Engineer: The target is an HTH cro/C1-type domain-containing protein from Slackia: MGMKSWMQQAREAAGLTTIECAKALLLSEKEYLIRENNPGMLTIDELVALSFELNDESRRIIVEGVRSAIL

The starting antibody Fv, numbered sequentially along each chain, is: VH: EVQLVESGGGVVQPGGSLRLSCAASGFTLSDYFTHWVRQAPGKGLEWVSVISGRRGSTYYADSVKGRFSISRDDSKNSLYLQMNSLRTEDTALYYCAKVQLEKDDSTGHRLYFIRVWGQGTTVTVSS VL: QSVLTQPPSASGTPGQRVTISCSGSSSIMAYSTVNWYQQLPGTAPKLLIYSNNKRPSGVPDRFSGSKSGTSASLAISGLQSEDEADYYCAALDVDLLYVFGGGTKLTVL

Structure prediction before any mutation:
Amino acid sequence: MGMKSWMQQAREAAGLTTIECAKALLLSEKEYLIRENNPGMLTIDELVALSFELNDESRRIIVEGVRSAIL
Amino acid sequence: EVQLVESGGGVVQPGGSLRLSCAASGFTLSDYFTHWVRQAPGKGLEWVSVISGRRGSTYYADSVKGRFSISRDDSKNSLYLQMNSLRTEDTALYYCAKVQLEKDDSTGHRLYFIRVWGQGTTVTVSS
Amino acid sequence: QSVLTQPPSASGTPGQRVTISCSGSSSIMAYSTVNWYQQLPGTAPKLLIYSNNKRPSGVPDRFSGSKSGTSASLAISGLQSEDEADYYCAALDVDLLYVFGGGTKLTVL
Repeated sequence: MGMKSWMQQAREAAGLTTIECAKALLLSEKEYLIRENNPGMLTIDELVALSFELNDESRRIIVEGVRSAIL
Repeated sequence: EVQLVESGGGVVQPGGSLRLSCAASGFTLSDYFTHWVRQAPGKGLEWVSVISGRRGSTYYADSVKGRFSISRDDSKNSLYLQMNSLRTEDTALYYCAKVQLEKDDSTGHRLYFIRVWGQGTTVTVSS
Repeated sequence: QSVLTQPPSASGTPGQRVTISCSGSSSIMAYSTVNWYQQLPGTAPKLLIYSNNKRPSGVPDRFSGSKSGTSASLAISGLQSEDEADYYCAALDVDLLYVFGGGTKLTVL
């Protein structure tokens, strides 16, 4: 229903589940979903960990999302 | 006891190839991010490559992309760096390094930092 | 590409307090935490400080770290001759790269 966040787009482009991303961040799935829906809550450490678990396309999406939100 | 032991360094001519190995003990490589980091003689530390834990996704510094390949053999709990088309600027001490699985207790955020380093293996590229 | 700047050298005498700075642009220092590594002569780097100010088990509390704005600092109190080493800061940048500072050679006089 609403627009997908850039983090959701990156995860789906790599074919990962929310559970797999939650595990990469040492979070519950519920905690991860809160952050996926508001990616500004993610730290650079968390974004690096996620970007290295994904694929080249997903990493590019994350880098672009970080740059548009921060820079 | 967590340990990383590198091997396979040596002297090669420009354009040559070497394969570095890193034997891990005290932990399962496929559960952690592991890196190659190098240090040219008298210089600082330079990131080279990473392989992710579960999926084995690989990434490289621009300076080595297309020439170096990181890989892992889970049955031997060993990490490798295949180095092709070597250049004199690749001369360095090469370390493998392990990232810690840890959260910041006060914020709950996952931290990303290299915790454990091997002793390094020396690569010399000269004519 | 982000750069972390450290002084190339520092010195002190046994018992003194020495600080080593690490600075960078906002693209790395405003968003990331800083880690510090000690490299004793002829040895591999060893984690000294992580997440700006946390000490791993086995690191004496005379080593401390701090970060304010675009600058981080490693402090060594009660300086000892075995503290003579190279010290590196490290952080993640907004391009999701692990970046090391140029290193500081600490001499204990």

Analyst: Every structure and outcome here is computed, not measured.

Engineer: The first trial pairs VH H109Y with Y112V. H109 touches target T43 and hydrogen-bonds to E46; Y112 covers target D45, V48, A49 and F52. Does the variant lose affinity?

Analyst: Yes, predicted affinity falls. Y109 keeps only T43, and V112 only D45. Either loss could be responsible.

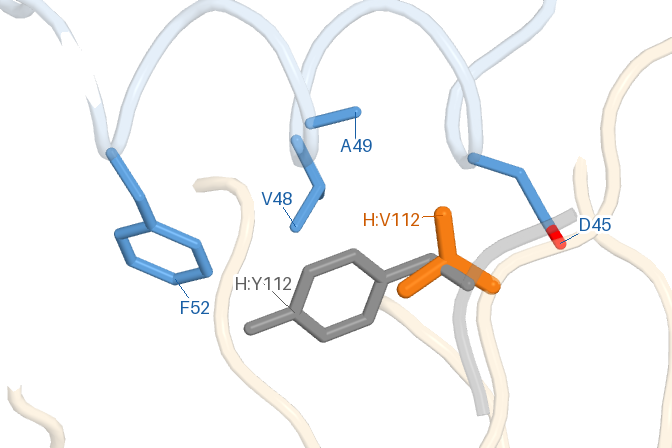
VH Y112V, old side chain gray and new orange, with target D45, V48, A49 and F52 in blue. Only one of the repeated predictions is pictured each time, with dashes for its possible hydrogen bonds; the text counts only contacts that most of the models share.

Engineer: VL D93 grazes target I44. Is D93I tolerated?

Analyst: No, predicted affinity drops sharply. Isoleucine only brushes target V48, while VH S57 and VL L96 lose hydrogen bonds. The aspartate may help shape its loop.

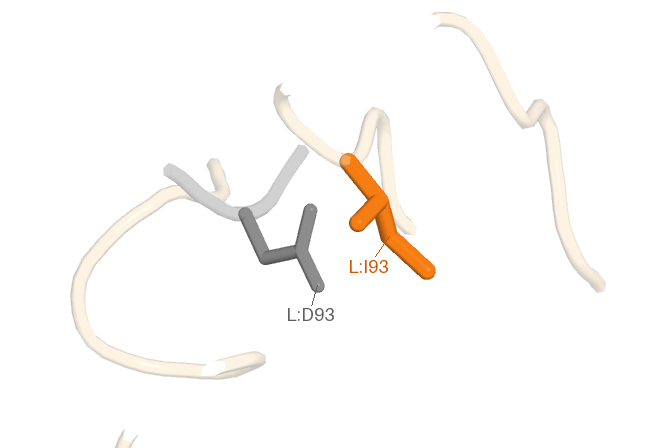
VL D93I, with no target residue close enough to draw.

Engineer: VH Y59 lies against target F52 and R59 and hydrogen-bonds to the S51 and L54 backbones. After Y59F, how well does the Fv bind?

Analyst: Probably better, making this the running best. The ring loses those bonds but adds target N55 and D56, suggesting that packing matters more than the hydroxyl.

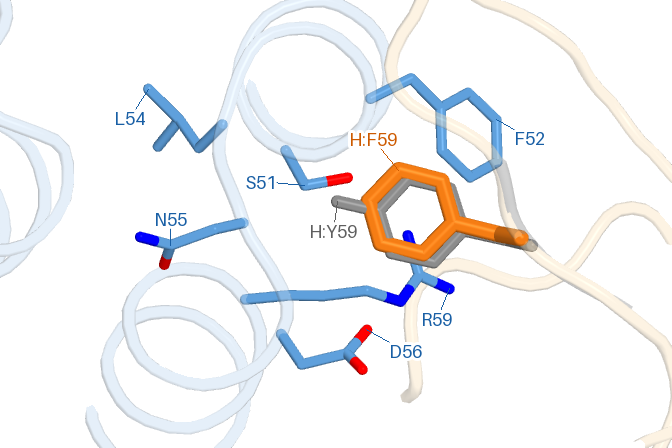
VH Y59F with target S51, F52, L54, N55, D56 and R59.

Engineer: Does replacing that ring through VH F59S cost affinity?

Analyst: Yes, the predicted loss is large. Serine retains only target F52 and is probably too small to cover this patch.

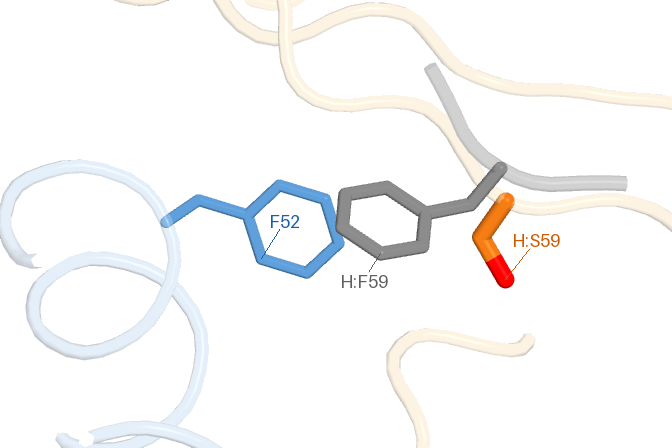
VH F59S with target F52, the old binder overlaid on the new pose.

Engineer: VL A30 has no lasting target contact. Is A30R tolerated?

Analyst: Yes, with predicted affinity about unchanged, though it is not kept. Arginine also finds no stable partner, which may explain the indifference.

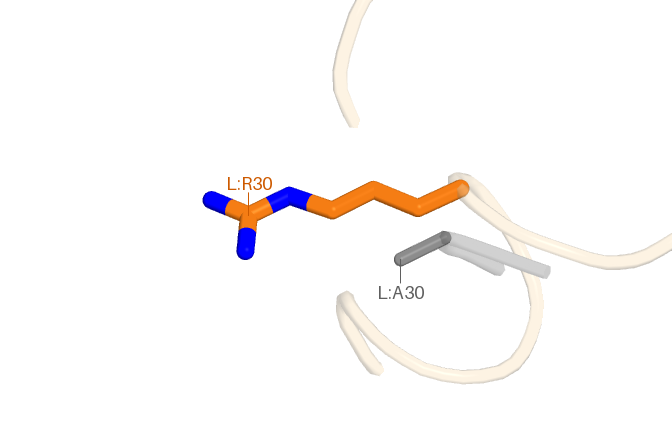
VL A30R, with no target residue close enough to draw.

Engineer: VH R110 touches target L26 and E46, hydrogen-bonding to both. How well does R110G bind?

Analyst: Probably about as well; arginine stays. The E46 bond comes from the binder's backbone, so glycine keeps it. VH L101 and K103 pick up target L26, perhaps compensating.

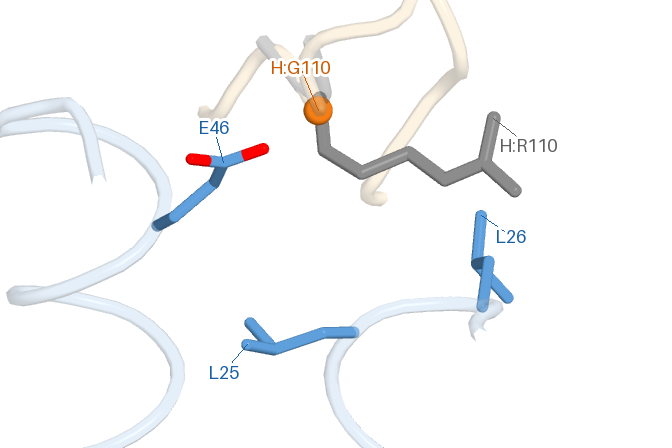
VH R110G with target L25, L26 and E46.

Engineer: Does VH H109Y alone, beside target T43 and E46, lose affinity?

Analyst: Yes, modelled affinity falls. Tyrosine keeps T43 but neither touches nor bonds to E46. The smaller histidine probably places its donor better for that carboxylate.

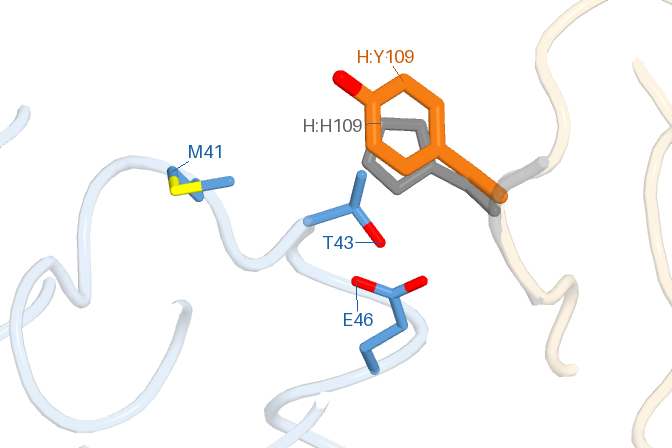
VH H109Y with target M41, T43 and E46.

Engineer: Next, VH L111N joins VL S32K, D95E and L97K. L111 grazes target D45, L97 grazes target R59, and S32 has no regular partner. D95 bonds through its backbone to target R59 and salt-bridges R67. Is the set tolerated?

Analyst: No, predicted binding is far weaker. K32 reaches target I44, but E95 loses both bonds, and N111 and K97 hold no contact. Disturbing the light chain's third loop may be costly, though no change is isolated.

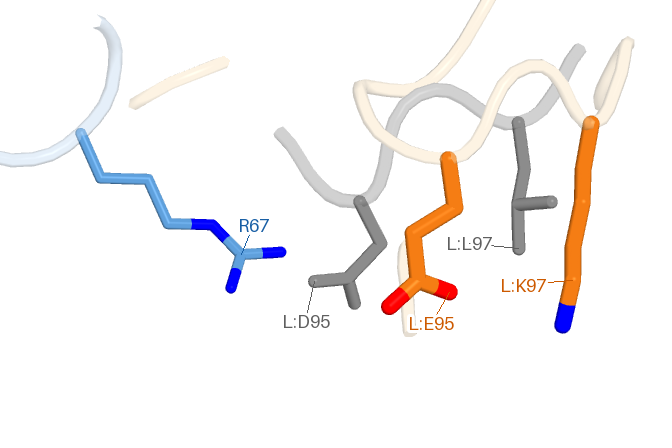
VL D95E and L97K with target R67, the old binder overlaid on the new pose.

Engineer: VH F33 touches target A49, F52 and E53, while VH Y112 covers target D45, V48, A49 and F52. How well does F33K with Y112R bind?

Analyst: Probably less well. K33 gains a salt bridge to E53, but R112 keeps only V48 and loses the backbone bond to D45. Charge pairing seems a poor substitute for these rings.

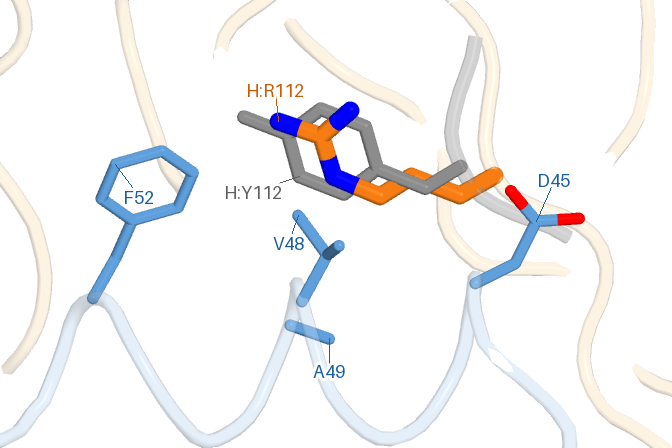
VH Y112R with target D45, V48, A49 and F52.

Engineer: VH H35 brushes target F52, and VH S52 hydrogen-bonds to target F52 and E53. Does H35M with S52M lose affinity?

Analyst: Yes, a large loss is predicted. No reliable pose emerges, so contacts cannot explain it. Methionine may be too bulky and nonpolar to replace serine, but either change could contribute.

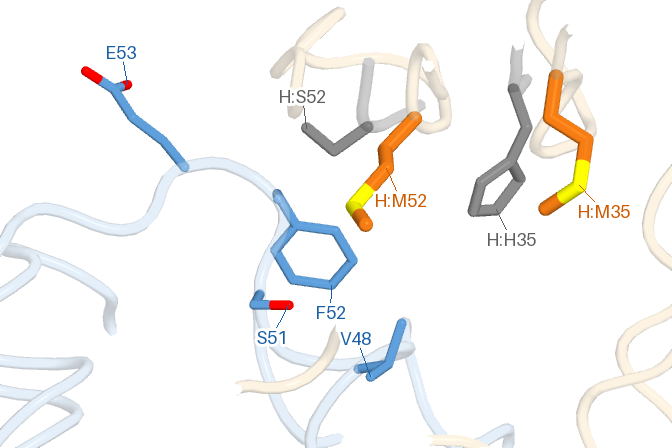
VH S52M and H35M with target V48, S51, F52 and E53.

Engineer: VH R54 grazes target E53; VH R55 touches target L16 and bonds to the E53 backbone. Are R54L and R55T tolerated together?

Analyst: Yes, and predicted affinity even improves, so both enter the running best. VH L54 rests on target K23 and A24, both new residues bond to E53 through their backbones, and threonine adds a side-chain bond. Short-range hydrogen bonding and nonpolar packing may suit this patch better than flexible arginines.

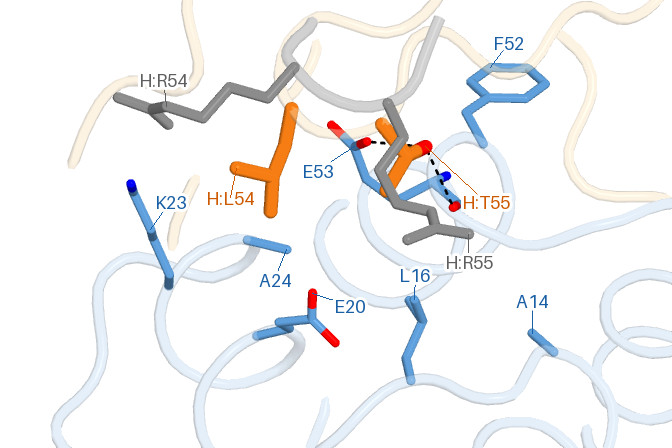
VH R54L and R55T with target L16, K23, A24 and E53.

Engineer: VL S32 now skims target I44. After S32A, how is binding?

Analyst: Probably much the same, and serine stays. Alanine skims I44 too, so the hydroxyl appears to add little.

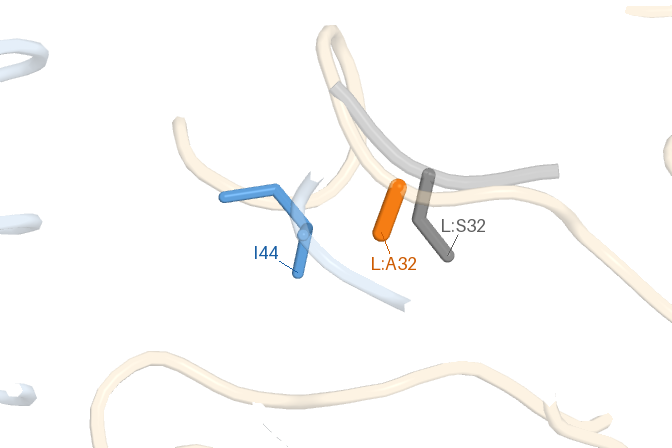
VL S32A with target I44.

Engineer: Now come VH F59E and L111F with VL L92W and D95G. F59 touches target F52, N55 and R59; L111 grazes target D45; L92 covers target I44, D45 and V48; D95 bonds to target R59 and R67. Is affinity lost?

Analyst: Yes, heavily in the prediction. E59 keeps only F52, W92 trades I44 and D45 for F52, and G95 loses both bonds. F111 still grazes D45. Several losses probably add up.

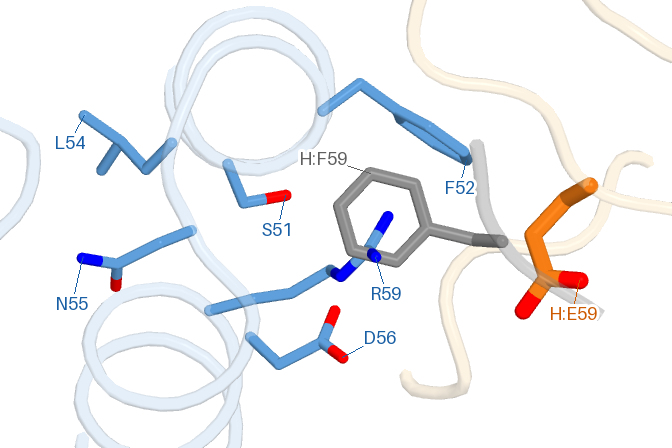
VH F59E with target F52, N55, D56 and R59.

Engineer: Starting from those same contacts, is VH F59D with VL L92Y tolerated?

Analyst: No, expected affinity is far lower. D59 salt-bridges target R59 but sits near negatively charged target D56, and Y92 keeps only target V48. Repulsion and lost packing plausibly outweigh the bridge.

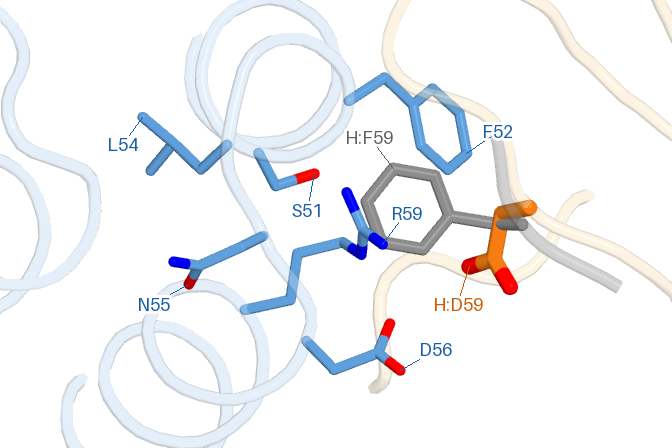
VH F59D with target F52, N55, D56 and R59.

Engineer: Consider VH G53A and F59Y with VL A30E and D95E. G53 brushes target E53, A30 has no lasting partner, and F59 and D95 sit as before. How well does this bind?

Analyst: Probably better, and all four carry forward. A53 gains a backbone bond to target E53, Y59 regains its bonds to target S51 and L54, E95 keeps target R59 and R67, and E30 stays unengaged. The added bonds may help, but tyrosine alone ranks below phenylalanine in the earlier trial, so credit belongs to the set.

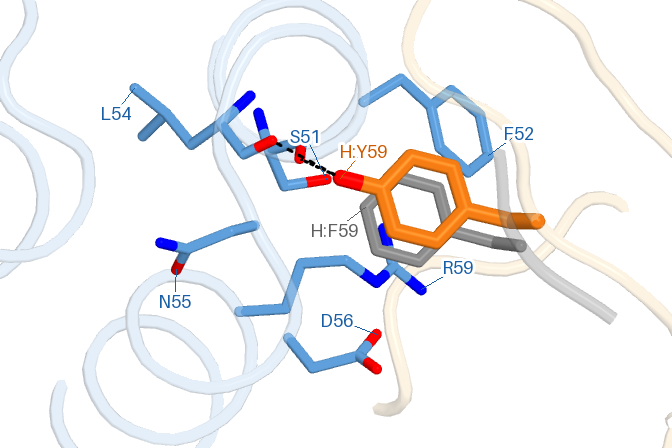
VH F59Y with target S51, F52, L54 and R59.

Engineer: Take VH Y59S, L111A and Y112R with VL V94A. Both tyrosines touch target F52 and make their hydrogen bonds, L111 grazes target D45, and V94 meets target V66. Does the variant lose affinity?

Analyst: Yes, predicted affinity falls steeply. S59 keeps only target F52, R112 only target A49, A111 loses touch, and A94 merely brushes target R67. Losing both rings is a likely cause, though not isolated here.

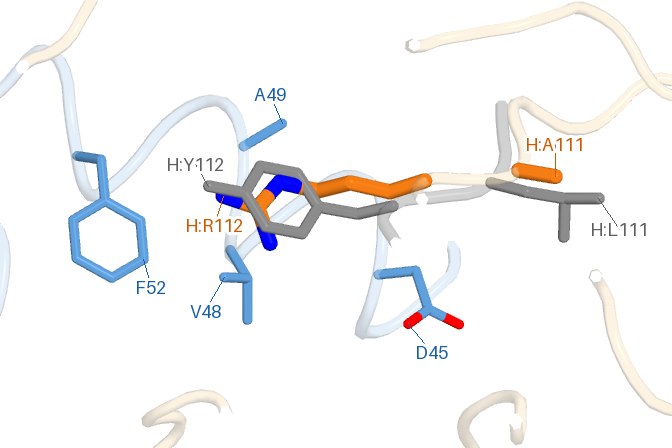
VH Y112R and L111A with target D45, V48, A49 and F52.

Engineer: Which design is best overall?

Analyst: The one carrying VH G53A, R54L and R55T with VL A30E and D95E, predicted to bind far better than the start: VH: EVQLVESGGGVVQPGGSLRLSCAASGFTLSDYFTHWVRQAPGKGLEWVSVISALTGSTYYADSVKGRFSISRDDSKNSLYLQMNSLRTEDTALYYCAKVQLEKDDSTGHRLYFIRVWGQGTTVTVSS VL: QSVLTQPPSASGTPGQRVTISCSGSSSIMEYSTVNWYQQLPGTAPKLLIYSNNKRPSGVPDRFSGSKSGTSASLAISGLQSEDEADYYCAALDVELLYVFGGGTKLTVL

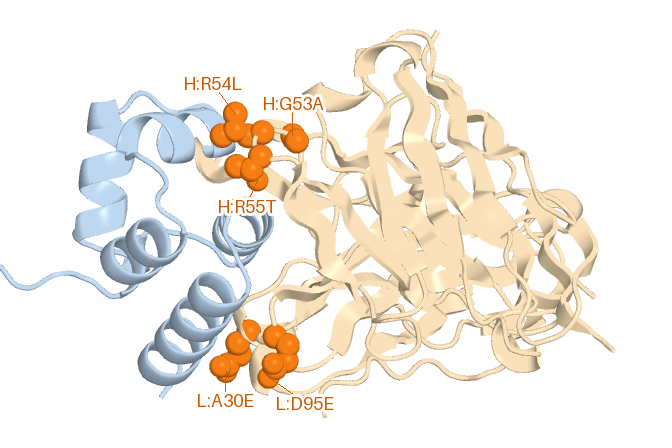
The final complex, target pale blue and binder pale orange, with side chains that differ from the start as orange spheres.

Engineer: What does this target want from a binder?

Analyst: The predictions favor aromatic rings around target F52: VH F33, Y112, and phenylalanine or tyrosine at VH 59. They favor compact hydrogen-bonding residues around target E53, as in VH S52 and T55, with alanine and leucine between them, and VH H109 facing target E46. On the light chain, the best design keeps aliphatic L92, V94 and L96 against the target's nonpolar helical surface, an acid at VL 95 for target R67, and VL D93 despite its slight contact.

VL 30, VL 32 and VH 110 appear more forgiving. The predictions disfavor serine at VH 59, tyrosine at VH 109 and isoleucine at VL 93. Acids at VH 59, nonaromatic residues at VH 112, large rings at VL 92 and methionines at VH 35 and 52 also look worth avoiding, though that evidence comes only from combined changes.